The starting design is an antibody Fv modelled against an anti-sigma factor antagonist from an unclassified Bacteroidota bacterium. All structures and binding outcomes here come from computation, not experiment.

Target: MEIKTEKRDSVVILSVSGRIDVNISTQLEKEVVSNIESNNINIIVDCTNLDYISSSGLRVLLLGLKKTTALKGNFILCNLNKNIAEIFDISGFTSIFKICENVEQAINSLG

Starting design: VH: EVQLVQSGAEVKKPGASVKVSCKASGYKFTLFETHWVRQAPGQGLEWMGRIEPKYGETNYAQKFQGRVTMTRDTSISTAYMELSRLRSDDTAVYYCARQGLMYWGQGTLVTVSS VL: QSVLTQPPSVSEAPRQRVTISCSGSSSFIILDLAHWYQQLPGKAPKLLIYYDDYRRAGVSDRFSGSKSGTSASLAISGLQSEDEADYYCAAQESSSGDPVFGGGTKLTVL

Folding the sequences together gives this model.
Amino acid sequence: MEIKTEKRDSVVILSVSGRIDVNISTQLEKEVVSNIESNNINIIVDCTNLDYISSSGLRVLLLGLKKTTALKGNFILCNLNKNIAEIFDISGFTSIFKICENVEQAINSLG
Amino acid sequence: EVQLVQSGAEVKKPGASVKVSCKASGYKFTLFETHWVRQAPGQGLEWMGRIEPKYGETNYAQKFQGRVTMTRDTSISTAYMELSRLRSDDTAVYYCARQGLMYWGQGTLVTVSS
Amino acid sequence: QSVLTQPPSVSEAPRQRVTISCSGSSSFIILDLAHWYQQLPGKAPKLLIYYDDYRRAGVSDRFSGSKSGTSASLAISGLQSEDEADYYCAAQESSSGDPVFGGGTKLTVL
Repeated sequence: MEIKTEKRDSVVILSVSGRIDVNISTQLEKEVVSNIESNNINIIVDCTNLDYISSSGLRVLLLGLKKTTALKGNFILCNLNKNIAEIFDISGFTSIFKICENVEQAINSLG
Repeated sequence: EVQLVQSGAEVKKPGASVKVSCKASGYKFTLFETHWVRQAPGQGLEWMGRIEPKYGETNYAQKFQGRVTMTRDTSISTAYMELSRLRSDDTAVYYCARQGLMYWGQGTLVTVSS
Repeated sequence: QSVLTQPPSVSEAPRQRVTISCSGSSSFIILDLAHWYQQLPGKAPKLLIYYDDYRRAGVSDRFSGSKSGTSASLAISGLQSEDEADYYCAAQESSSGDPVFGGGTKLTVL
């Protein structure tokens, strides 16, 4: 399980892997908030290796969306496997998040 | 269609325990938490806790820590909530709900009386 | 004080508009992701509005949600007798993400 941060030009890529339980949700929140407070308001969450996400983790993603939107930034999710995509769909995320196939598509959408 | 069907009403004496079941259908039970919420007569909604069904991880509201146990049987897509050392103010309707709290069971009335 | 605060009751005449408020502490409850439930007598709660202002499919557009600062609101226009119910706001506790419900508001259509 790991959260990795990578900066590419004006975009921060947060790569999440394994299980996002309550403890990891706290770490993810710190990464999201610290980046936004450092004026990195375009954030891509790369879910390539994400296997599970708790309600606590979903809350962090929603918080990131709300904070970046308030600053006229972007919060994009990508690389969802079938199970994660189903969790997001039923949780209403497909109505409110931009979801891209991969990191390159997400970067390109920021035109 | 998503359904959560709960076990029937129960009458218990103080000091006893109750175990309410919640059978899920219409979705992949192992993908979603099951939450439990109760409502005493004439009162508001009170969140009790949740269980992640694949690995059995639980989180309980502090008020119920030590008295509540949430479990599940993934082979029959059923979640359970057990409340021990019952007292009269535990009289309430107990609901299960799927993660996101968009789909709720019909509720189970538990009456605790001497 | 650590809970979501709603007025205990509101009332308004048929075909009018009513607003139900929900407020919480910004240091304890993040209200940016408020949800609204309708509960008819003897029934389970029914989700109407999620994530502040998104309406659940099948819910009448007479129902709308909004947010201002640390306060969220549910508005119901064109009031009908069928709207008489208890209404609950919900949010997440800031440190755990656990659901927190407001105390509920009884709506009477006079």

Numbering runs sequentially along each chain. Heavy-chain Glu33 and Arg50 hydrogen-bond to target Ser55 and Ser56, while heavy-chain Glu52 and Glu57 pair with target Arg19. Heavy-chain Lys28, Leu31 and Phe32 cover the target helix bearing Asn83, Glu86, Ile87 and Ile90. Light-chain Leu33, Tyr51 and Tyr54 lie across a hydrophobic patch of target Leu62, Phe93 and Ile96.

## Mutant 1

Is heavy-chain Y55R/Q99M with light-chain L31N good or bad for predicted binding?

Result: Good, and all three changes carry forward. In CDR-H3, heavy-chain Gln99 only grazes the target, whereas Met99 rests against target Ser54, Leu58 and Ile87. Heavy-chain Arg55 stays against target Arg19 despite their like charges, and light-chain position 31 makes no lasting contact. Methionine's hydrophobic fit is a plausible cause, though it is not tested alone.

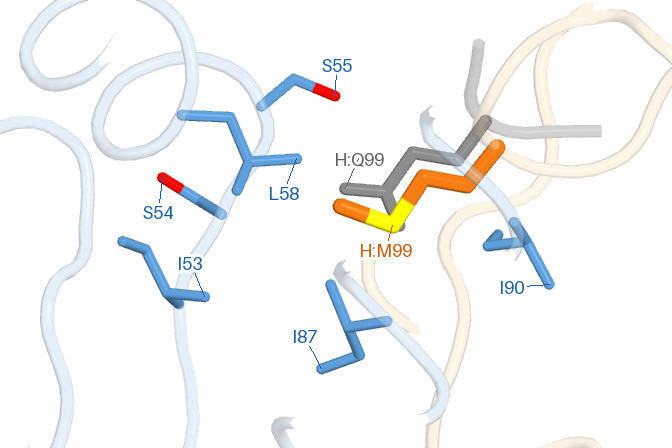
Heavy-chain Q99M beside target Ser54, Leu58 and Ile87, with the old side chain gray, the new one orange and target residues blue. Here and below, any dashes link polar atoms that lie close in one sampled model; the discussion ignores those that don't recur across predictions.

## Mutant 2

Is light-chain Y51F/G97V expected to make the binder stick better?

Result: No, predicted binding worsens. Phe51 in CDR-L2 keeps target Leu62 and Phe93 but loses Ile96, and trades a hydrogen bond with the target's Ser91 backbone for a backbone bond to Lys66. Position 97 shifts from brushing target Arg59 to brushing Ser56. Either change could be responsible.

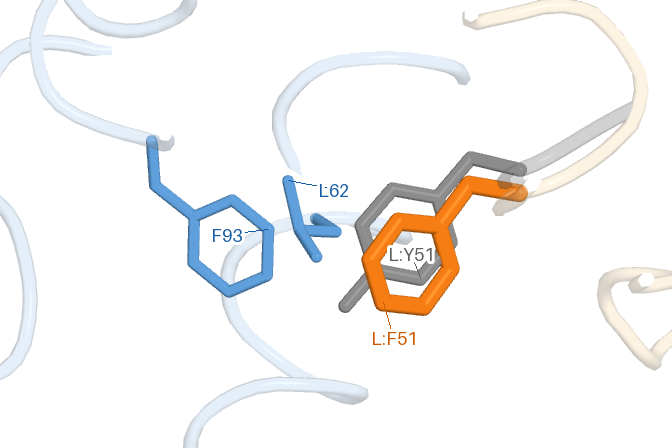
Light-chain Y51F near target Leu62 and Phe93, with the old binder laid onto the new pose.

## Mutant 3

Would heavy-chain M99W with light-chain G97E bind any differently from the best design so far?

Result: Yes, more weakly in the model. Heavy-chain Trp99 touches target Ser54 and Ser55 but gives up Leu58 and Ile87, suggesting that the rigid ring fits less well than flexible methionine. Light-chain Glu97 gains contact with target Val22 and Ser56.

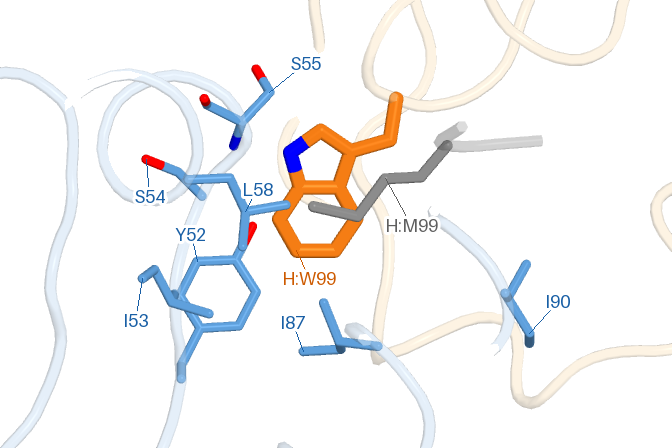
Heavy-chain M99W among target Ser54, Ser55, Leu58 and Ile87.

## Mutant 4

What is the predicted effect of light-chain P99E?

Result: Positive, so it is kept. Neither residue at this CDR-L3 position holds a contact with the target, so the benefit is probably indirect. Elsewhere, heavy-chain Lys28 regains its salt bridge to target Glu86 and heavy-chain Arg50 bonds to target Ser55, while some hydrophobic contacts lapse.

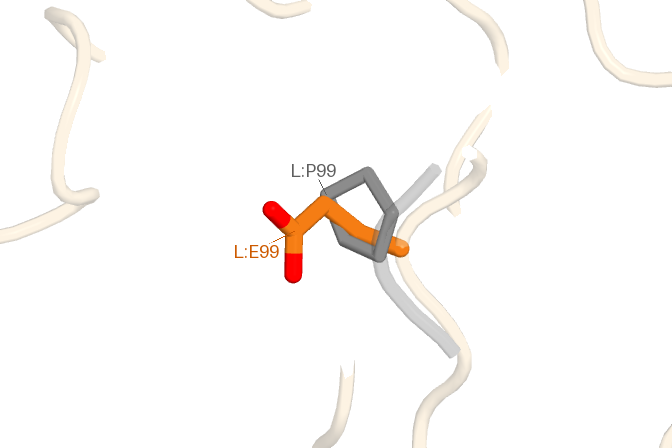
Light-chain P99E, with the old binder laid onto the new pose and no target residue close enough to draw.

## Mutant 5

Does heavy-chain R98E with light-chain L33M help or harm modelled binding?

Result: It harms. Light-chain Met33 keeps leucine's contacts with target Leu62, Leu63 and Lys66 and adds Arg59. Heavy-chain position 98 reverses charge and loses its faint touch on target Ile90. The salt bridge from heavy-chain Lys28 to target Glu86 also breaks, which may contribute.

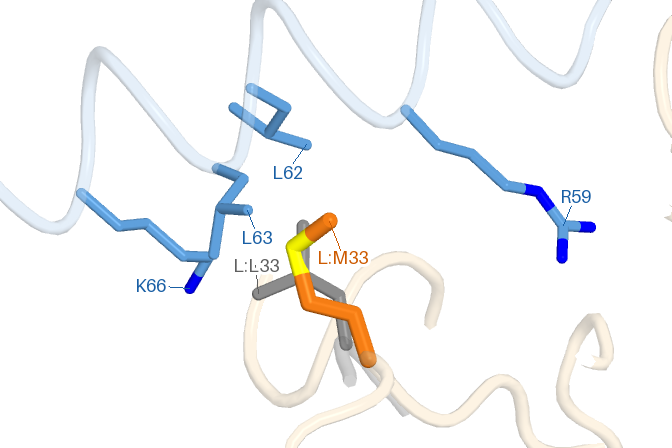
Light-chain L33M beside target Arg59, Leu62, Leu63 and Lys66.

## Mutant 6

Good or bad for computed binding: light-chain L33Y/Y51R/S94A?

Result: Very bad, and the complex cannot be modelled reliably. Leu33 and Tyr51 both cover target Leu62 in the best design so far, while Ser94 is peripheral. Adding bulk and positive charge beside target Leu62 and Lys66 may spoil that fit.

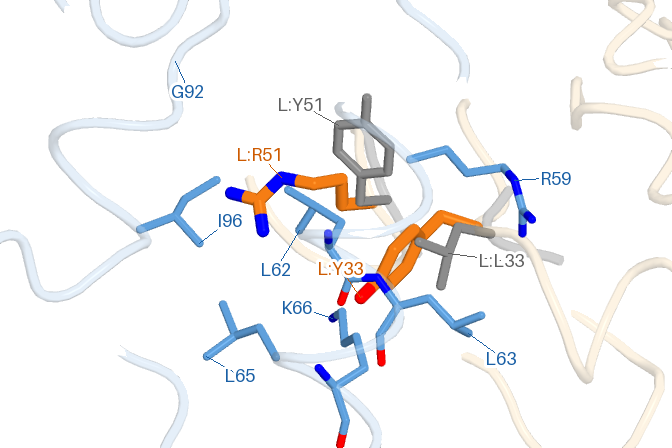
Light-chain Y51R and L33Y laid onto the earlier design's pose, near target Leu62, Lys66 and Ile96.

## Mutant 7

Should heavy-chain L31R with light-chain L33E tighten the binder's hold?

Result: No, predicted binding is far worse. Heavy-chain Arg31 adds a hydrogen bond to target Asn83 but leaves Glu86, as does heavy-chain Lys28. Light-chain Glu33 loses target Leu63 and sets a charge against Leu62, probably a costly replacement for hydrophobic packing.

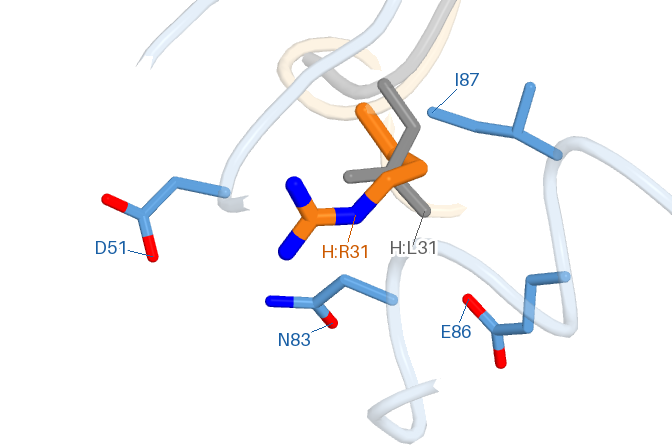
Heavy-chain L31R near target Asn83, Glu86 and Ile87.

## Mutant 8

Would heavy-chain F32Y/K54A with light-chain Q92Y alter binding relative to the best design so far?

Result: Yes, it is predicted to be much weaker. Light-chain Tyr92 still meets target Ser56 and Arg59 but lacks glutamine's hydrogen bond to Ser56. Heavy-chain Tyr32 keeps target Ile87 and Ile90, bringing a hydroxyl to a nonpolar site, and heavy-chain Ala54 drops a marginal contact with target Arg19. The cost cannot be assigned to one change.

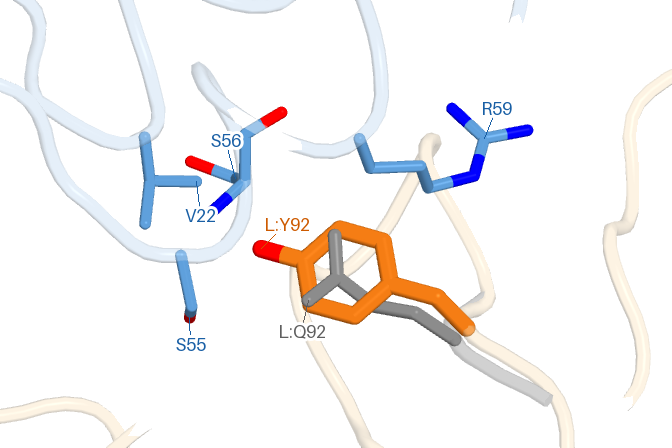
Light-chain Q92Y beside target Ser56 and Arg59.

## Mutant 9

What effect does light-chain Y50D/Y51H have on modelled binding?

Result: About neutral, and it is not kept. Framework position 50 loses target Ile96, and His51 retains only target Leu62. New contacts from light-chain Asp52 to target Lys66 and light-chain Arg56 to the target's Ser91 backbone may compensate.

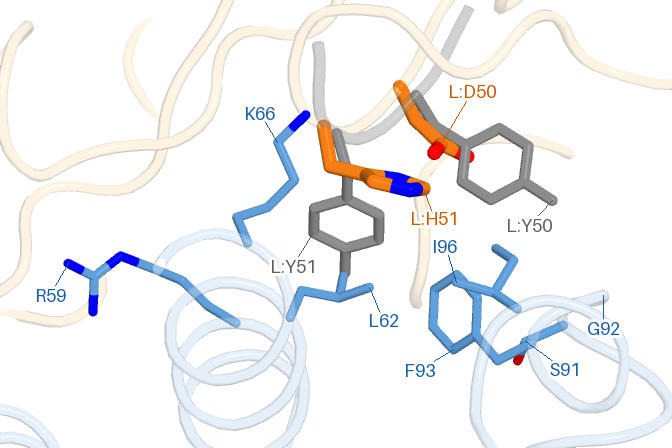
Light-chain Y51H and Y50D near target Leu62, Phe93 and Ile96.

## Mutant 10

Is heavy-chain R50S with light-chain Y54I predicted to help or harm?

Result: To harm. The short heavy-chain Ser50 loses arginine's hydrogen bond to target Ser55. Light-chain Ile54 keeps target Ile96 but no longer reaches Leu62. Both losses could matter, despite new contacts elsewhere.

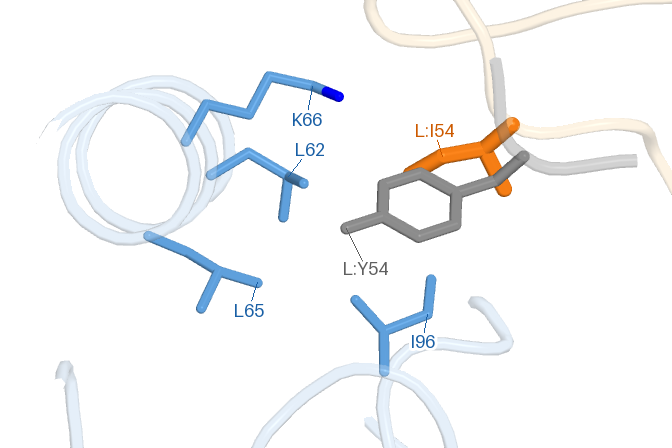
Light-chain Y54I near target Leu62 and Ile96.

## Mutant 11

Is light-chain S95K good or bad for predicted binding?

Result: Neither, so serine stays. Both side chains merely skim target Val22 and Thr26, suggesting a tolerant edge of the interface.

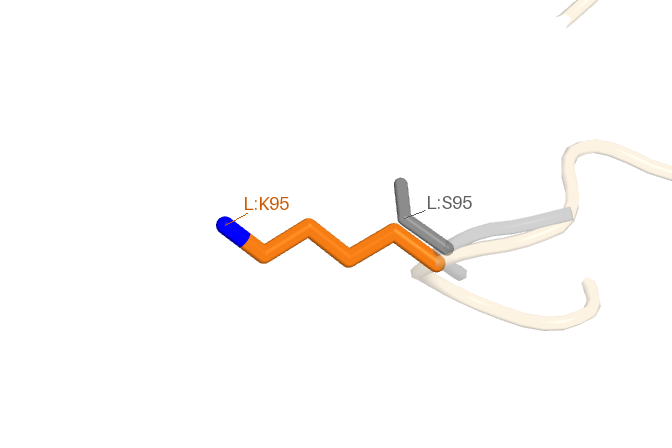
Light-chain S95K, with no target residue close enough to draw.

## Mutant 12

Does light-chain D53T/Y54F improve binding in the model?

Result: No, predicted binding weakens. Neutral Thr53 loses aspartate's salt bridge to target Lys66, although light-chain Asp52 takes it up. Phe54, like isoleucine before it, holds target Ile96 but loses Leu62, hinting that tyrosine spans the pair better.

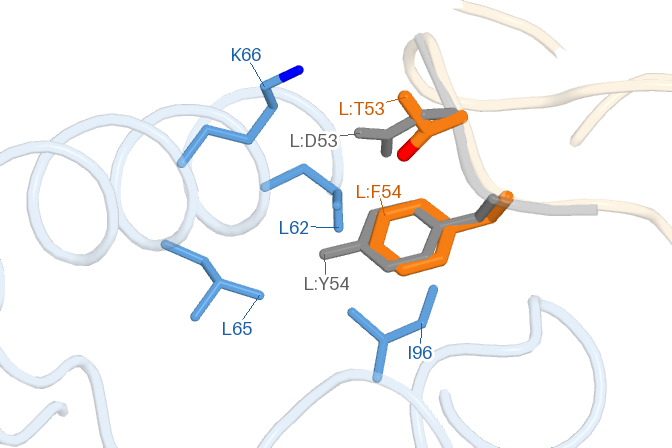
Light-chain Y54F and D53T near target Leu62, Lys66 and Ile96.

## Mutant 13

Would heavy-chain E33R with light-chain L33I/Y50E bind differently from the best design so far?

Result: Yes, far more weakly by prediction, with no trustworthy pose. Heavy-chain Glu33 accepts hydrogen bonds from the side chain and backbone of target Ser55, a role arginine is ill suited to fill. The light-chain changes also alter residues lying against target Leu62 and Ile96, so the cause is uncertain.

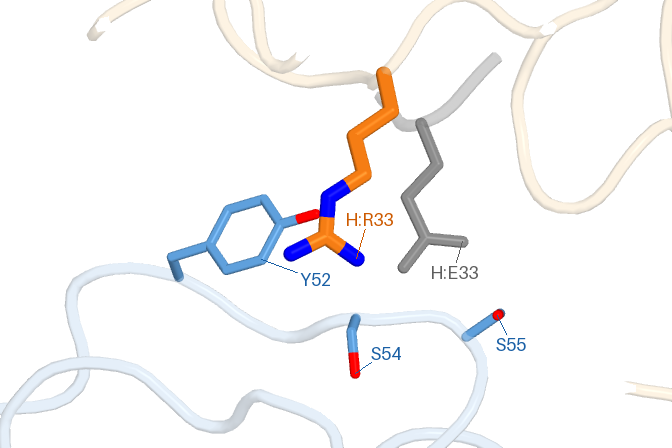
Heavy-chain E33R near target Tyr52, Ser54 and Ser55.

## Mutant 14

How does heavy-chain R98G affect computed binding?

Result: Very negatively. Arg98 hardly meets target Ile90, so losing that contact explains little. Heavy-chain Arg50 and Met99 both lose target Ser55, suggesting that Arg98 supports the surrounding loops from the base of CDR-H3. That would also fit the decline in the mutant carrying glutamate here.

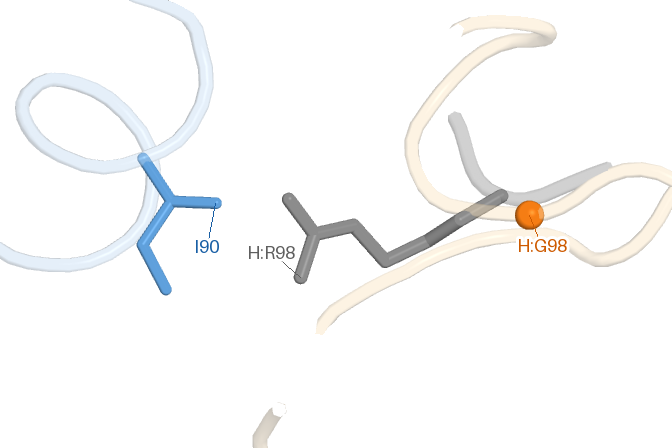
Heavy-chain R98G beside target Ile90.

## Mutant 15

Does heavy-chain K28R with light-chain D32I help or harm predicted binding?

Result: It helps, and both changes are kept. Heavy-chain Arg28 preserves the salt bridge to target Glu86 and adds a hydrogen bond to Asn83, as its broad guanidinium group allows. Light-chain Ile32 gives up a salt bridge to target Arg59, while heavy-chain Glu57 regains one to target Arg19. Neither change is tested alone.

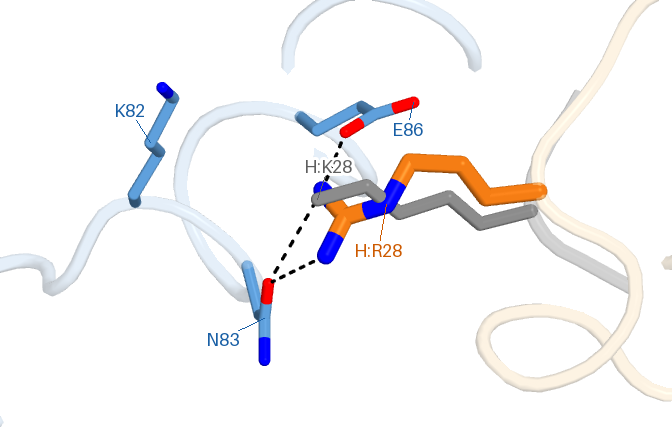
Heavy-chain K28R near target Lys82, Asn83 and Glu86.

## The final design

Mutant 15 is the best overall, with a confidently modelled interface and far better predicted binding than the start. It carries heavy-chain K28R/Y55R/Q99M and light-chain L31N/D32I/P99E.

Final design: VH: EVQLVQSGAEVKKPGASVKVSCKASGYRFTLFETHWVRQAPGQGLEWMGRIEPKRGETNYAQKFQGRVTMTRDTSISTAYMELSRLRSDDTAVYYCARMGLMYWGQGTLVTVSS VL: QSVLTQPPSVSEAPRQRVTISCSGSSSFIINILAHWYQQLPGKAPKLLIYYDDYRRAGVSDRFSGSKSGTSASLAISGLQSEDEADYYCAAQESSSGDEVFGGGTKLTVL

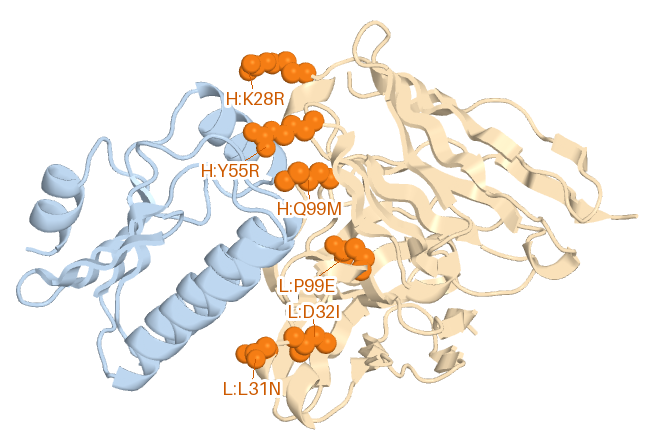
The final complex, target pale blue and binder pale orange, with side chains that differ from the start as orange spheres.

## What this target wants

The predictions favor a polar center flanked by hydrophobic packing. Target Ser55 and Ser56 take hydrogen bonds from heavy-chain Glu33 and Arg50 and light-chain Gln92. Flexible heavy-chain Met99 reaches target Leu58, heavy-chain Phe32 covers target Ile87 and Ile90, and light-chain Leu33, Tyr51 and Tyr54 cover the patch around target Leu62.

At the rim, the favored design offers heavy-chain Arg28 to target Glu86 and Asn83, heavy-chain Glu52 and Glu57 to target Arg19, and light-chain Asp53 to target Lys66. Heavy-chain Arg98 and light-chain Glu99 are favored despite little or no direct contact.

The predictions argue against glycine at heavy-chain 98. More tentatively, since these changes come in combinations, they disfavor tryptophan at heavy-chain 99, charge or bulk at light-chain 33, replacing light-chain Tyr54, and removing the hydrogen-bond partners of the two target serines.